# Fitting a minibinder to a Cupriavidus surface antigen domain

The surface this binder covers centers on an exposed strand edge, lined with arginine and lysine and marked by a tryptophan. It belongs to a surface antigen domain-containing protein from Cupriavidus, and the binder is a 63-residue miniprotein. Every structure and binding outcome here is computed, and none is measured.

Target sequence: MRQIRSRHARVALLVLVMATAPAHAYFDYFLNGTVIGTLRKDEVPQYIHLYKDALANVPDGGTVPVQFPAVDRRPAITGTLTLERSRMEQGHKCRRVRSDLAQAGRKERWAGWFCQTPDGDWKRQTAKR

Starting binder: EEITEETAKEFLKAKFKQPYPVAPSFISKNANIYVEQDDDGIIYLYIEKDGKTYAFKFNEKDL

Backbone model:
């Protein structure tokens, strides 16, 4: 429960600070609502590197494994990244990638398009086209 | 907490904009969650929980 948070989501904070900070603890609890949200701080960059390396190097139809072992009270995360299709968008290569994850009997999928930036990085394609 | 179009939308907005969900978590750890963007940018969310399947469709511009 609670107390104490800075009142917080809104620009128009009626005041200031008398503020509390409990929102951070509450939001951290909600991060465990998805499989990806249970990645540890040191595992996040590993997953991002795996994801970006797959986007850059794995051919269409290819898959790579995802494995993060159980640690403390966080169950193991297993699954795959699949590079499904590629297309060109106004001179930029874009690829559809699908992650299929499993943890402790639950399943989670994220599939979408990422486009390569001029510096060779990858960003999620937005609907501004 | 109820799975509705409005709470599903808030879930996706939190996941697409920030590393922490800012919307209430209404999807328990015993649910299966599938989020897919199609070729035209439409986002589909499917949730399987307690033997039921929920399906929602959003334009990414609205998230």

At the start, binder Ile33, Val35 and Gln37 pair backbone to backbone with target Lys107, Arg109 and Ala111. The binder's first helix rests on target Thr34, Trp110 and Arg124, while its Glu36, Asp39 and Glu60 form salt bridges with target Arg109, Arg85 and Arg124, respectively. Each mutant alters the binder and is compared with the baseline, the best design so far.

## The loops and the paired strand

What happens with methionine in place of Val22, in the loop after the first helix?

Prediction: The calculation disfavors it. Valine has no steady contact, whereas methionine reaches target Ile36, Leu39, Val44 and Tyr47. These added contacts do not explain the result, and the starting design remains the baseline.

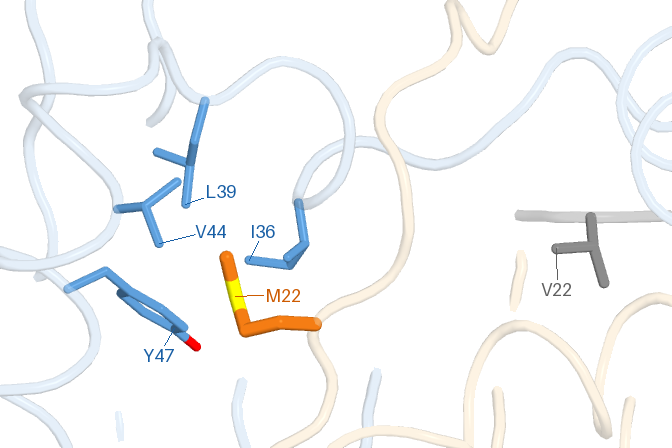
Methionine in place of Val22 near target Ile36, Leu39, Val44 and Tyr47, with the old side chain gray, the new one orange and target residues blue. These views use one predicted model apiece and draw its polar contacts as dashes; only those that persist from model to model count as bonds in the text.

Suppose we put valine in place of loop residue Lys29 and methionine in place of strand residue Glu36?

Prediction: The pair is expected to weaken binding greatly. In the baseline, Lys29 lies against target Arg106, and Glu36 touches target Ala111 and forms a salt bridge with Arg109. Methionine cannot supply that charge, but the mutant has no reliable pose, and neither mutation can be blamed alone.

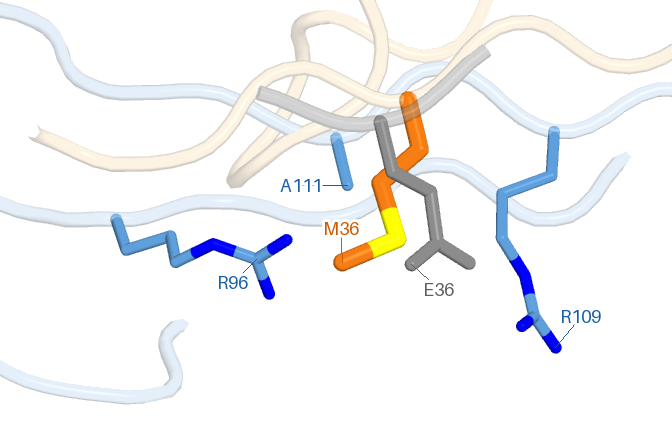
Methionine in place of Glu36, overlaid on the baseline pose by target Arg96, Arg109 and Ala111.

How about asparagine in place of Pro24 with arginine in place of Glu60, both in loops?

Prediction: This combination is predicted to be harmful. Pro24 has no stable contact to lose, but Glu60 pairs with target Arg124 and lies along Thr126 and Ala127. Reversing its charge could cause repulsion, though the mutant's placement is uncertain and losing the rigid proline may also matter.

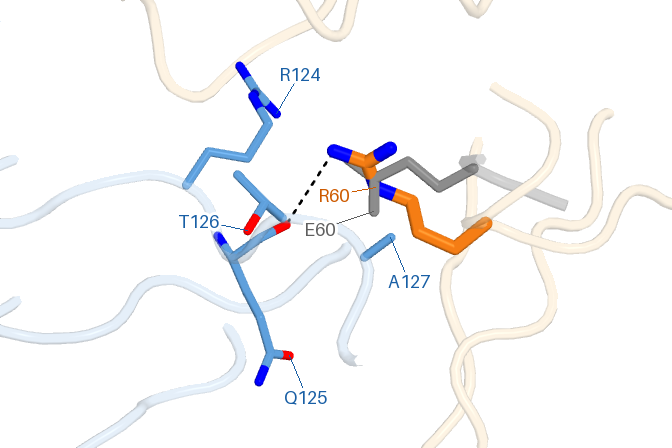
Arginine in place of Glu60 beside target Arg124, Gln125, Thr126 and Ala127.

What does tryptophan in place of Tyr34 do on the paired strand?

Prediction: It is predicted to weaken binding. Tyrosine lies against target Arg109. The larger ring system may fit that spot poorly, although the mutant cannot be placed well enough to tell.

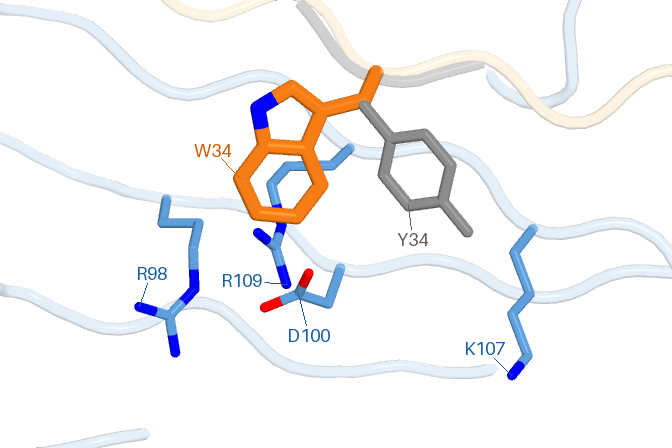
Tryptophan in place of Tyr34, overlaid on the baseline pose near target Arg98, Asp100, Lys107 and Arg109.

Next door on the strand, what about arginine in place of Ile33?

Prediction: The mutation is disfavored by the calculation. Backbone pairing with target Lys107 and Arg109 survives, and arginine adds a hydrogen bond to the backbone of target Gly33. However, the binder shifts and its Lys15 leaves target Trp110. Isoleucine, a natural strand former, may seat this edge better.

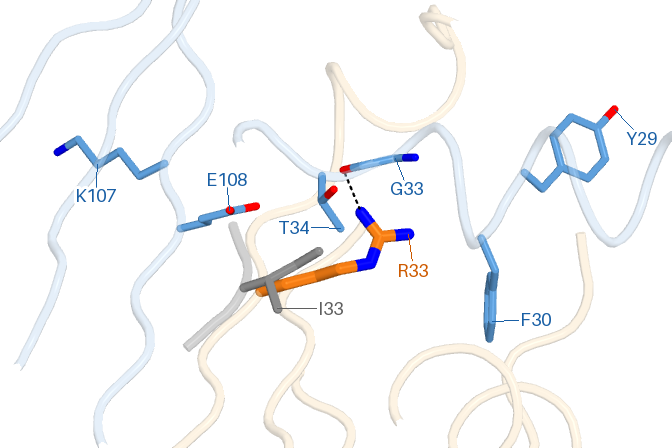
Arginine in place of Ile33 among target Tyr29, Phe30, Gly33, Thr34, Lys107 and Glu108.

## The first helix and the loop that follows

How does methionine in place of loop residue Tyr20 fare?

Prediction: Modelled binding weakens. Tyrosine has no consistent partner here, and methionine finds target Tyr51. That gain leaves the outcome unexplained, so the baseline is still the starting design.

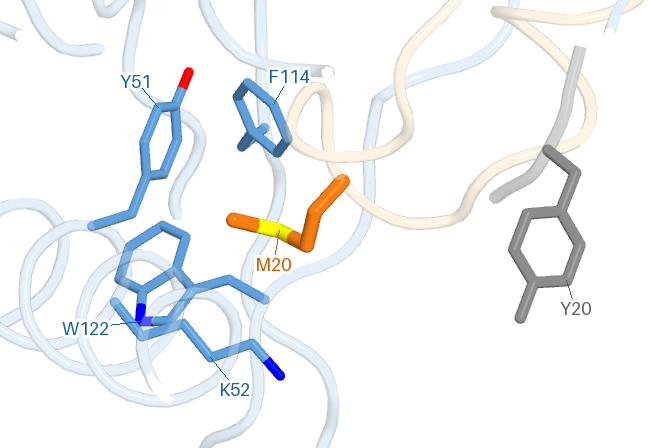
Methionine in place of Tyr20 near target Tyr51, Lys52, Phe114 and Trp122.

What follows from alanine in place of helix residue Lys15, together with isoleucine in place of loop residue Ser28?

Prediction: The pair is predicted to strengthen binding, and both mutations enter the baseline. Alanine keeps lysine's contact with target Trp110, while position 28 goes from grazing target Arg106 to grazing Gly33. The binder shifts, and the backbones of its Gln18, Ala23 and Ser25 gain hydrogen bonds to target Arg124, Thr34 and Gly33, though its Glu60 loses the salt bridge. Shedding a positive charge may suit this basic surface, but neither mutation is tested alone.

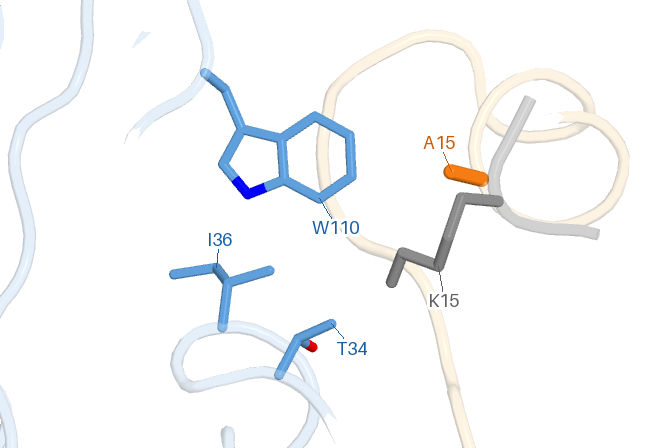
Alanine in place of Lys15 with target Thr34, Ile36 and Trp110.

## The strand edge and its flanks

Back on the strand, what do we expect from histidine in place of Tyr34?

Prediction: Histidine is predicted to be harmful. It still touches target Arg109, but binder Asn32 and Glu36 stop packing against target Lys107 and Arg109, and binder Ser25 loses its bond to target Gly33. A smaller, more polar ring may support this region less well.

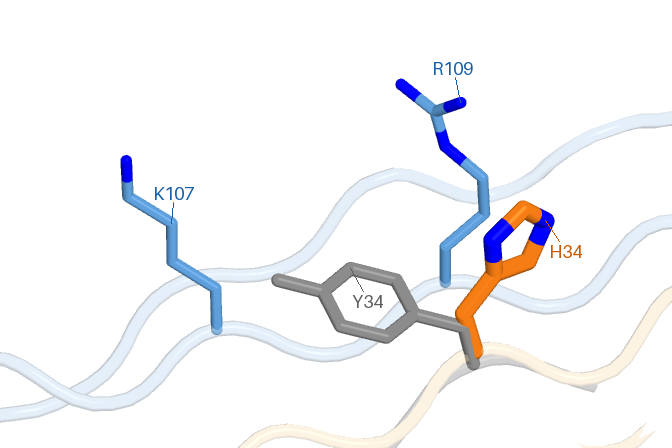
Histidine in place of Tyr34 beside target Lys107 and Arg109.

And serine in place of Phe26, in the loop?

Prediction: The calculation favors it, and Ser26 joins the baseline. Phenylalanine only brushes target Leu31, and serine lightly touches Leu31, Asn32 and Gly33. Binder Glu60 regains its salt bridge with target Arg124, while the recently gained bonds from binder Gln18, Ala23 and Ser25 disappear. Removing a bulky, little-used ring may ease the loop's fit, but the contacts give no clear reason.

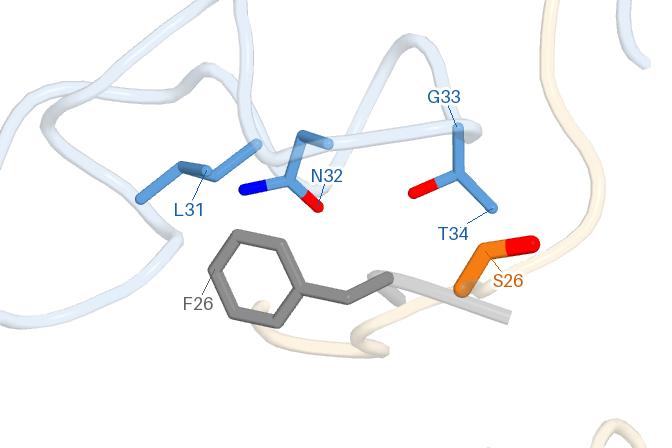
Serine in place of Phe26 near target Leu31, Asn32, Gly33 and Thr34.

At the strand's far end, what comes of lysine in place of Gln37?

Prediction: A large loss of binding is expected. Lysine keeps the bonds to target Arg96, Ala111 and Gln125 but lacks glutamine's hydrogen bond to the Trp113 backbone. Binder Asp39 also lets go of target Arg87. The neutral amide probably suits this arginine-rich corner better than another positive charge.

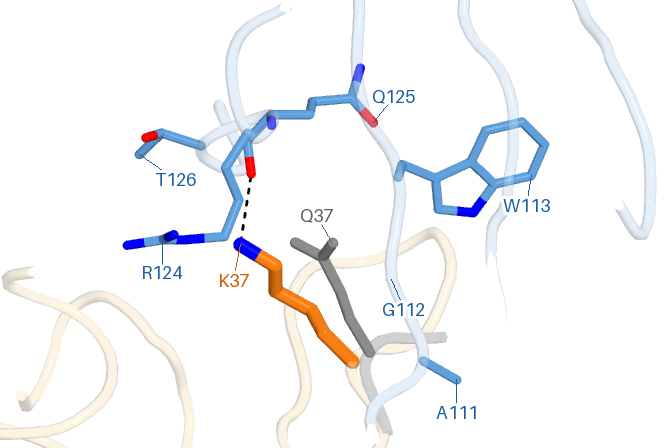
Lysine in place of Gln37 with target Ala111, Gly112, Trp113, Arg124, Gln125 and Thr126.

Phe16, in the binder's helix, rests on target Arg124. What about glutamate in place of Phe16?

Prediction: It is predicted to be very harmful. One might imagine a salt bridge, but no trustworthy pose emerges. The flat ring may provide packing, against the arginine or within the binder, that a carboxylate cannot replace.

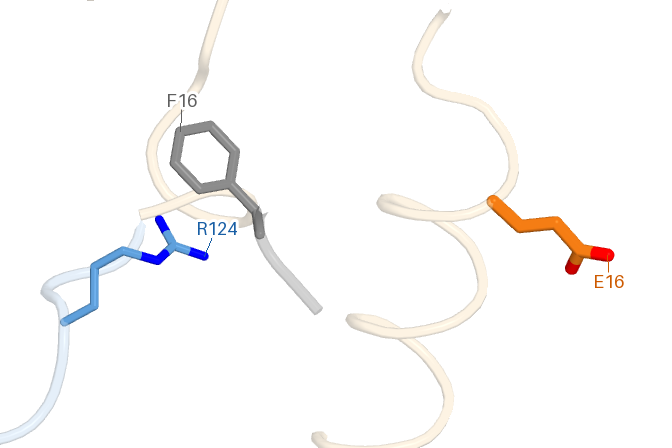
Glutamate in place of Phe16, overlaid on the baseline pose beside target Arg124.

What if only a hydroxyl goes, with phenylalanine in place of Tyr34?

Prediction: This is predicted to be helpful, and Phe34 is carried into the baseline. The ring now lies against target Lys107 as well as Arg109, plausibly favoring their hydrocarbon stems. As the pose shifts, binder Phe16 reaches target Trp110, and binder Tyr20 moves from target Tyr51, Lys52 and Phe114 to Ile36 and Val44.

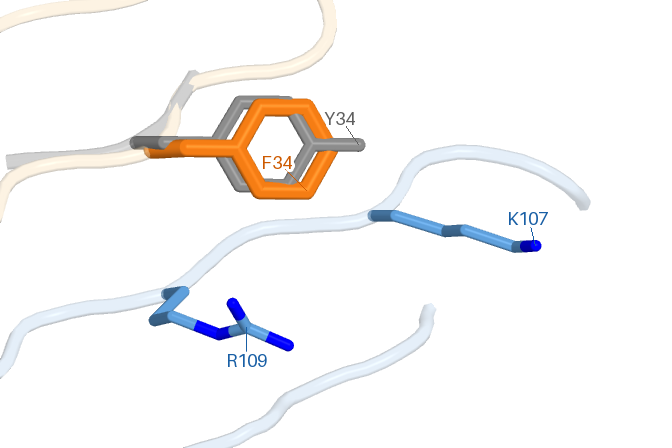
Phenylalanine in place of Tyr34 with target Lys107 and Arg109.

## The long loop and the target's helices

What is the effect of lysine in place of Tyr20?

Prediction: The calculation strongly disfavors it. Tyrosine packs against target Ile36, Val44 and Ile48, whereas lysine holds no lasting contact and the binder adopts a different pose. This nonpolar patch appears to suit a ring better than a flexible, charged chain.

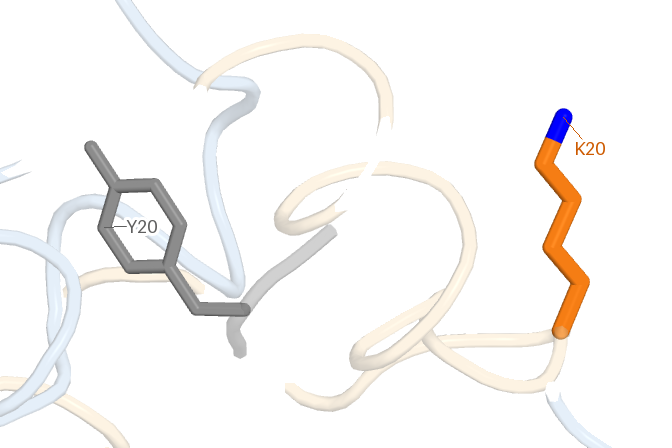
Lysine in place of Tyr20, with no target residue close enough to be drawn.

Now take leucine in place of Phe16 along with lysine in place of Tyr20. How does that compare?

Prediction: Computed binding is far weaker than the baseline's. Leucine still touches target Arg124 but loses phenylalanine's backbone bond to it and its contact with Trp110. Lys20 again has no steady partner, and binder Pro21 and Val22 lose contacts as the pose shifts. Since Lys20 alone is strongly disfavored, leucine's share is unclear.

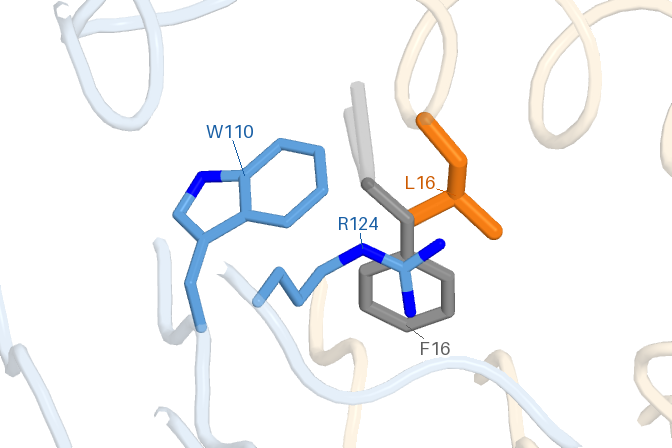
Leucine in place of Phe16 with target Trp110 and Arg124.

What about lysine in place of Pro19 together with lysine in place of Tyr20?

Prediction: This mutant is predicted to weaken binding, though less severely than Lys20 alone. Pro19 has no regular contact, and Lys19 merely skims target Tyr29. Position 20 again leaves its patch, and binder Phe16 and Pro21 come off target Trp110. The contacts do not explain the milder penalty.

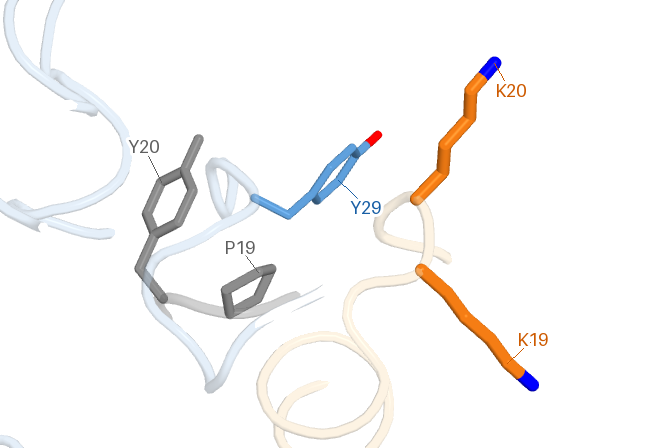
Lysines in place of Pro19 and Tyr20, with target Tyr29.

Later in the loop, what does glycine in place of Asn30 do?

Prediction: It is predicted to be harmless but no improvement, so the baseline keeps Asn30. Asparagine has no steady partner, and glycine just brushes target Leu31. Binder Ser25 and Ile28 gain contacts while Val22 and Ala23 lose some, perhaps an even trade.

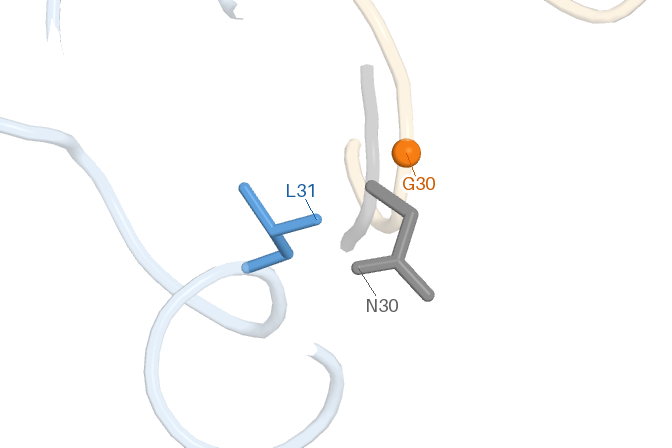
Glycine in place of Asn30 near target Leu31.

On the present baseline, how does methionine in place of Val22 fare?

Prediction: It is again disfavored by the calculation. Valine now nestles against target Leu31, Ile36 and Gly37, while methionine touches Ile36 and Val44. The pose shifts, binder Tyr20 moves toward target Tyr51 and Lys52, and binder Phe16 leaves target Trp110. In both settings, the longer side chain may position the loop less well.

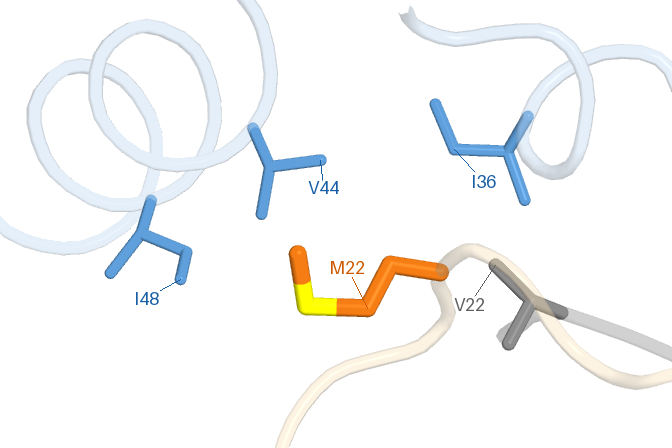
Methionine in place of Val22 near target Ile36, Val44 and Ile48.

## The middle of the paired strand

What happens with alanine in place of Val35?

Prediction: Modelled binding is essentially unchanged, and the baseline retains valine. Alanine preserves the backbone pairing with target Arg109 and Ala111 and still touches Trp110. Binder Ile33 gains contact with that tryptophan as Phe11 loses it. The backbone seems to matter more here than side-chain size.

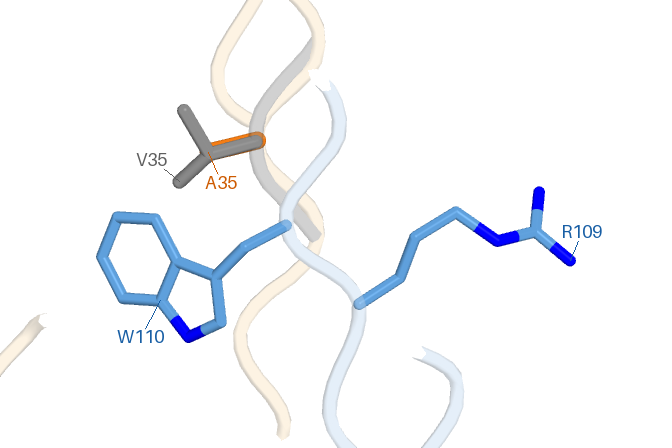
Alanine in place of Val35 beside target Arg109 and Trp110.

And glutamine in place of Phe34?

Prediction: Glutamine is predicted to weaken binding sharply. It keeps contact with target Arg109 but loses Lys107. The pose shifts, taking binder Phe16 off target Trp110 and binder Tyr20 off target Ile36 and Val44. Alongside the tryptophan, histidine and tyrosine results, this suggests a preference for a nonpolar ring of moderate size.

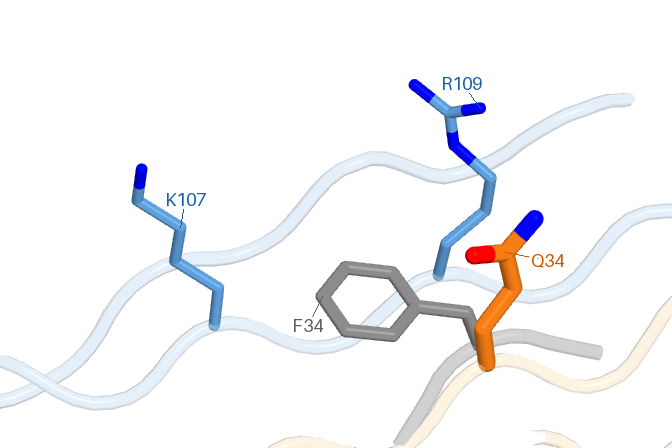
Glutamine in place of Phe34 with target Lys107 and Arg109.

## What this target wants

The best design carries Ala15, Ser26, Ile28 and Phe34. The calculation favors it greatly over the start and models its interface with confidence.

Final binder: EEITEETAKEFLKAAFKQPYPVAPSSIIKNANIFVEQDDDGIIYLYIEKDGKTYAFKFNEKDL

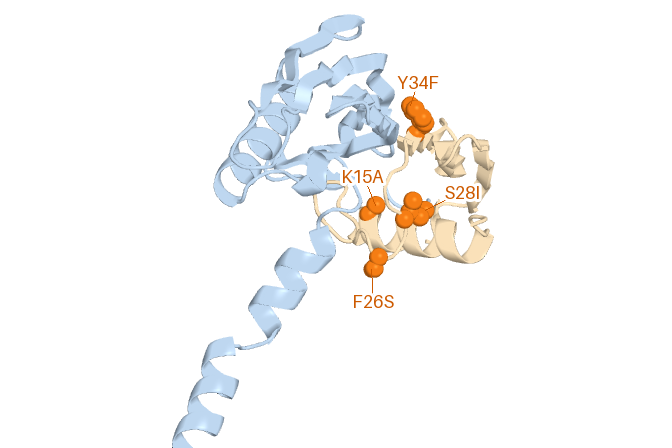
The whole final complex, with the target pale blue, the binder pale orange and side chains that differ from the start as orange spheres.

The predictions favor a binder strand paired with the target's edge from Lys107 to Ala111. That strand does best with isoleucine at 33, phenylalanine at 34 and glutamine at 37, while 35 accepts valine or alanine. Binder Glu36, Asp39 and Glu60 meet target arginines, although no mutant isolates their contributions.

Beside the strand, the predictions favor nonpolar packing: binder Phe11, Ala15, Phe16 and Pro21 around target Trp110, an aromatic ring at 20 against target Ile36, Val44 and Ile48, and a compact valine at 22. Small, polar serine suits position 26. The choices they disfavor are positive charge at 20, 33 or 37, glutamate at 16, methionine at 20 or 22, and a larger or more polar side chain at 34.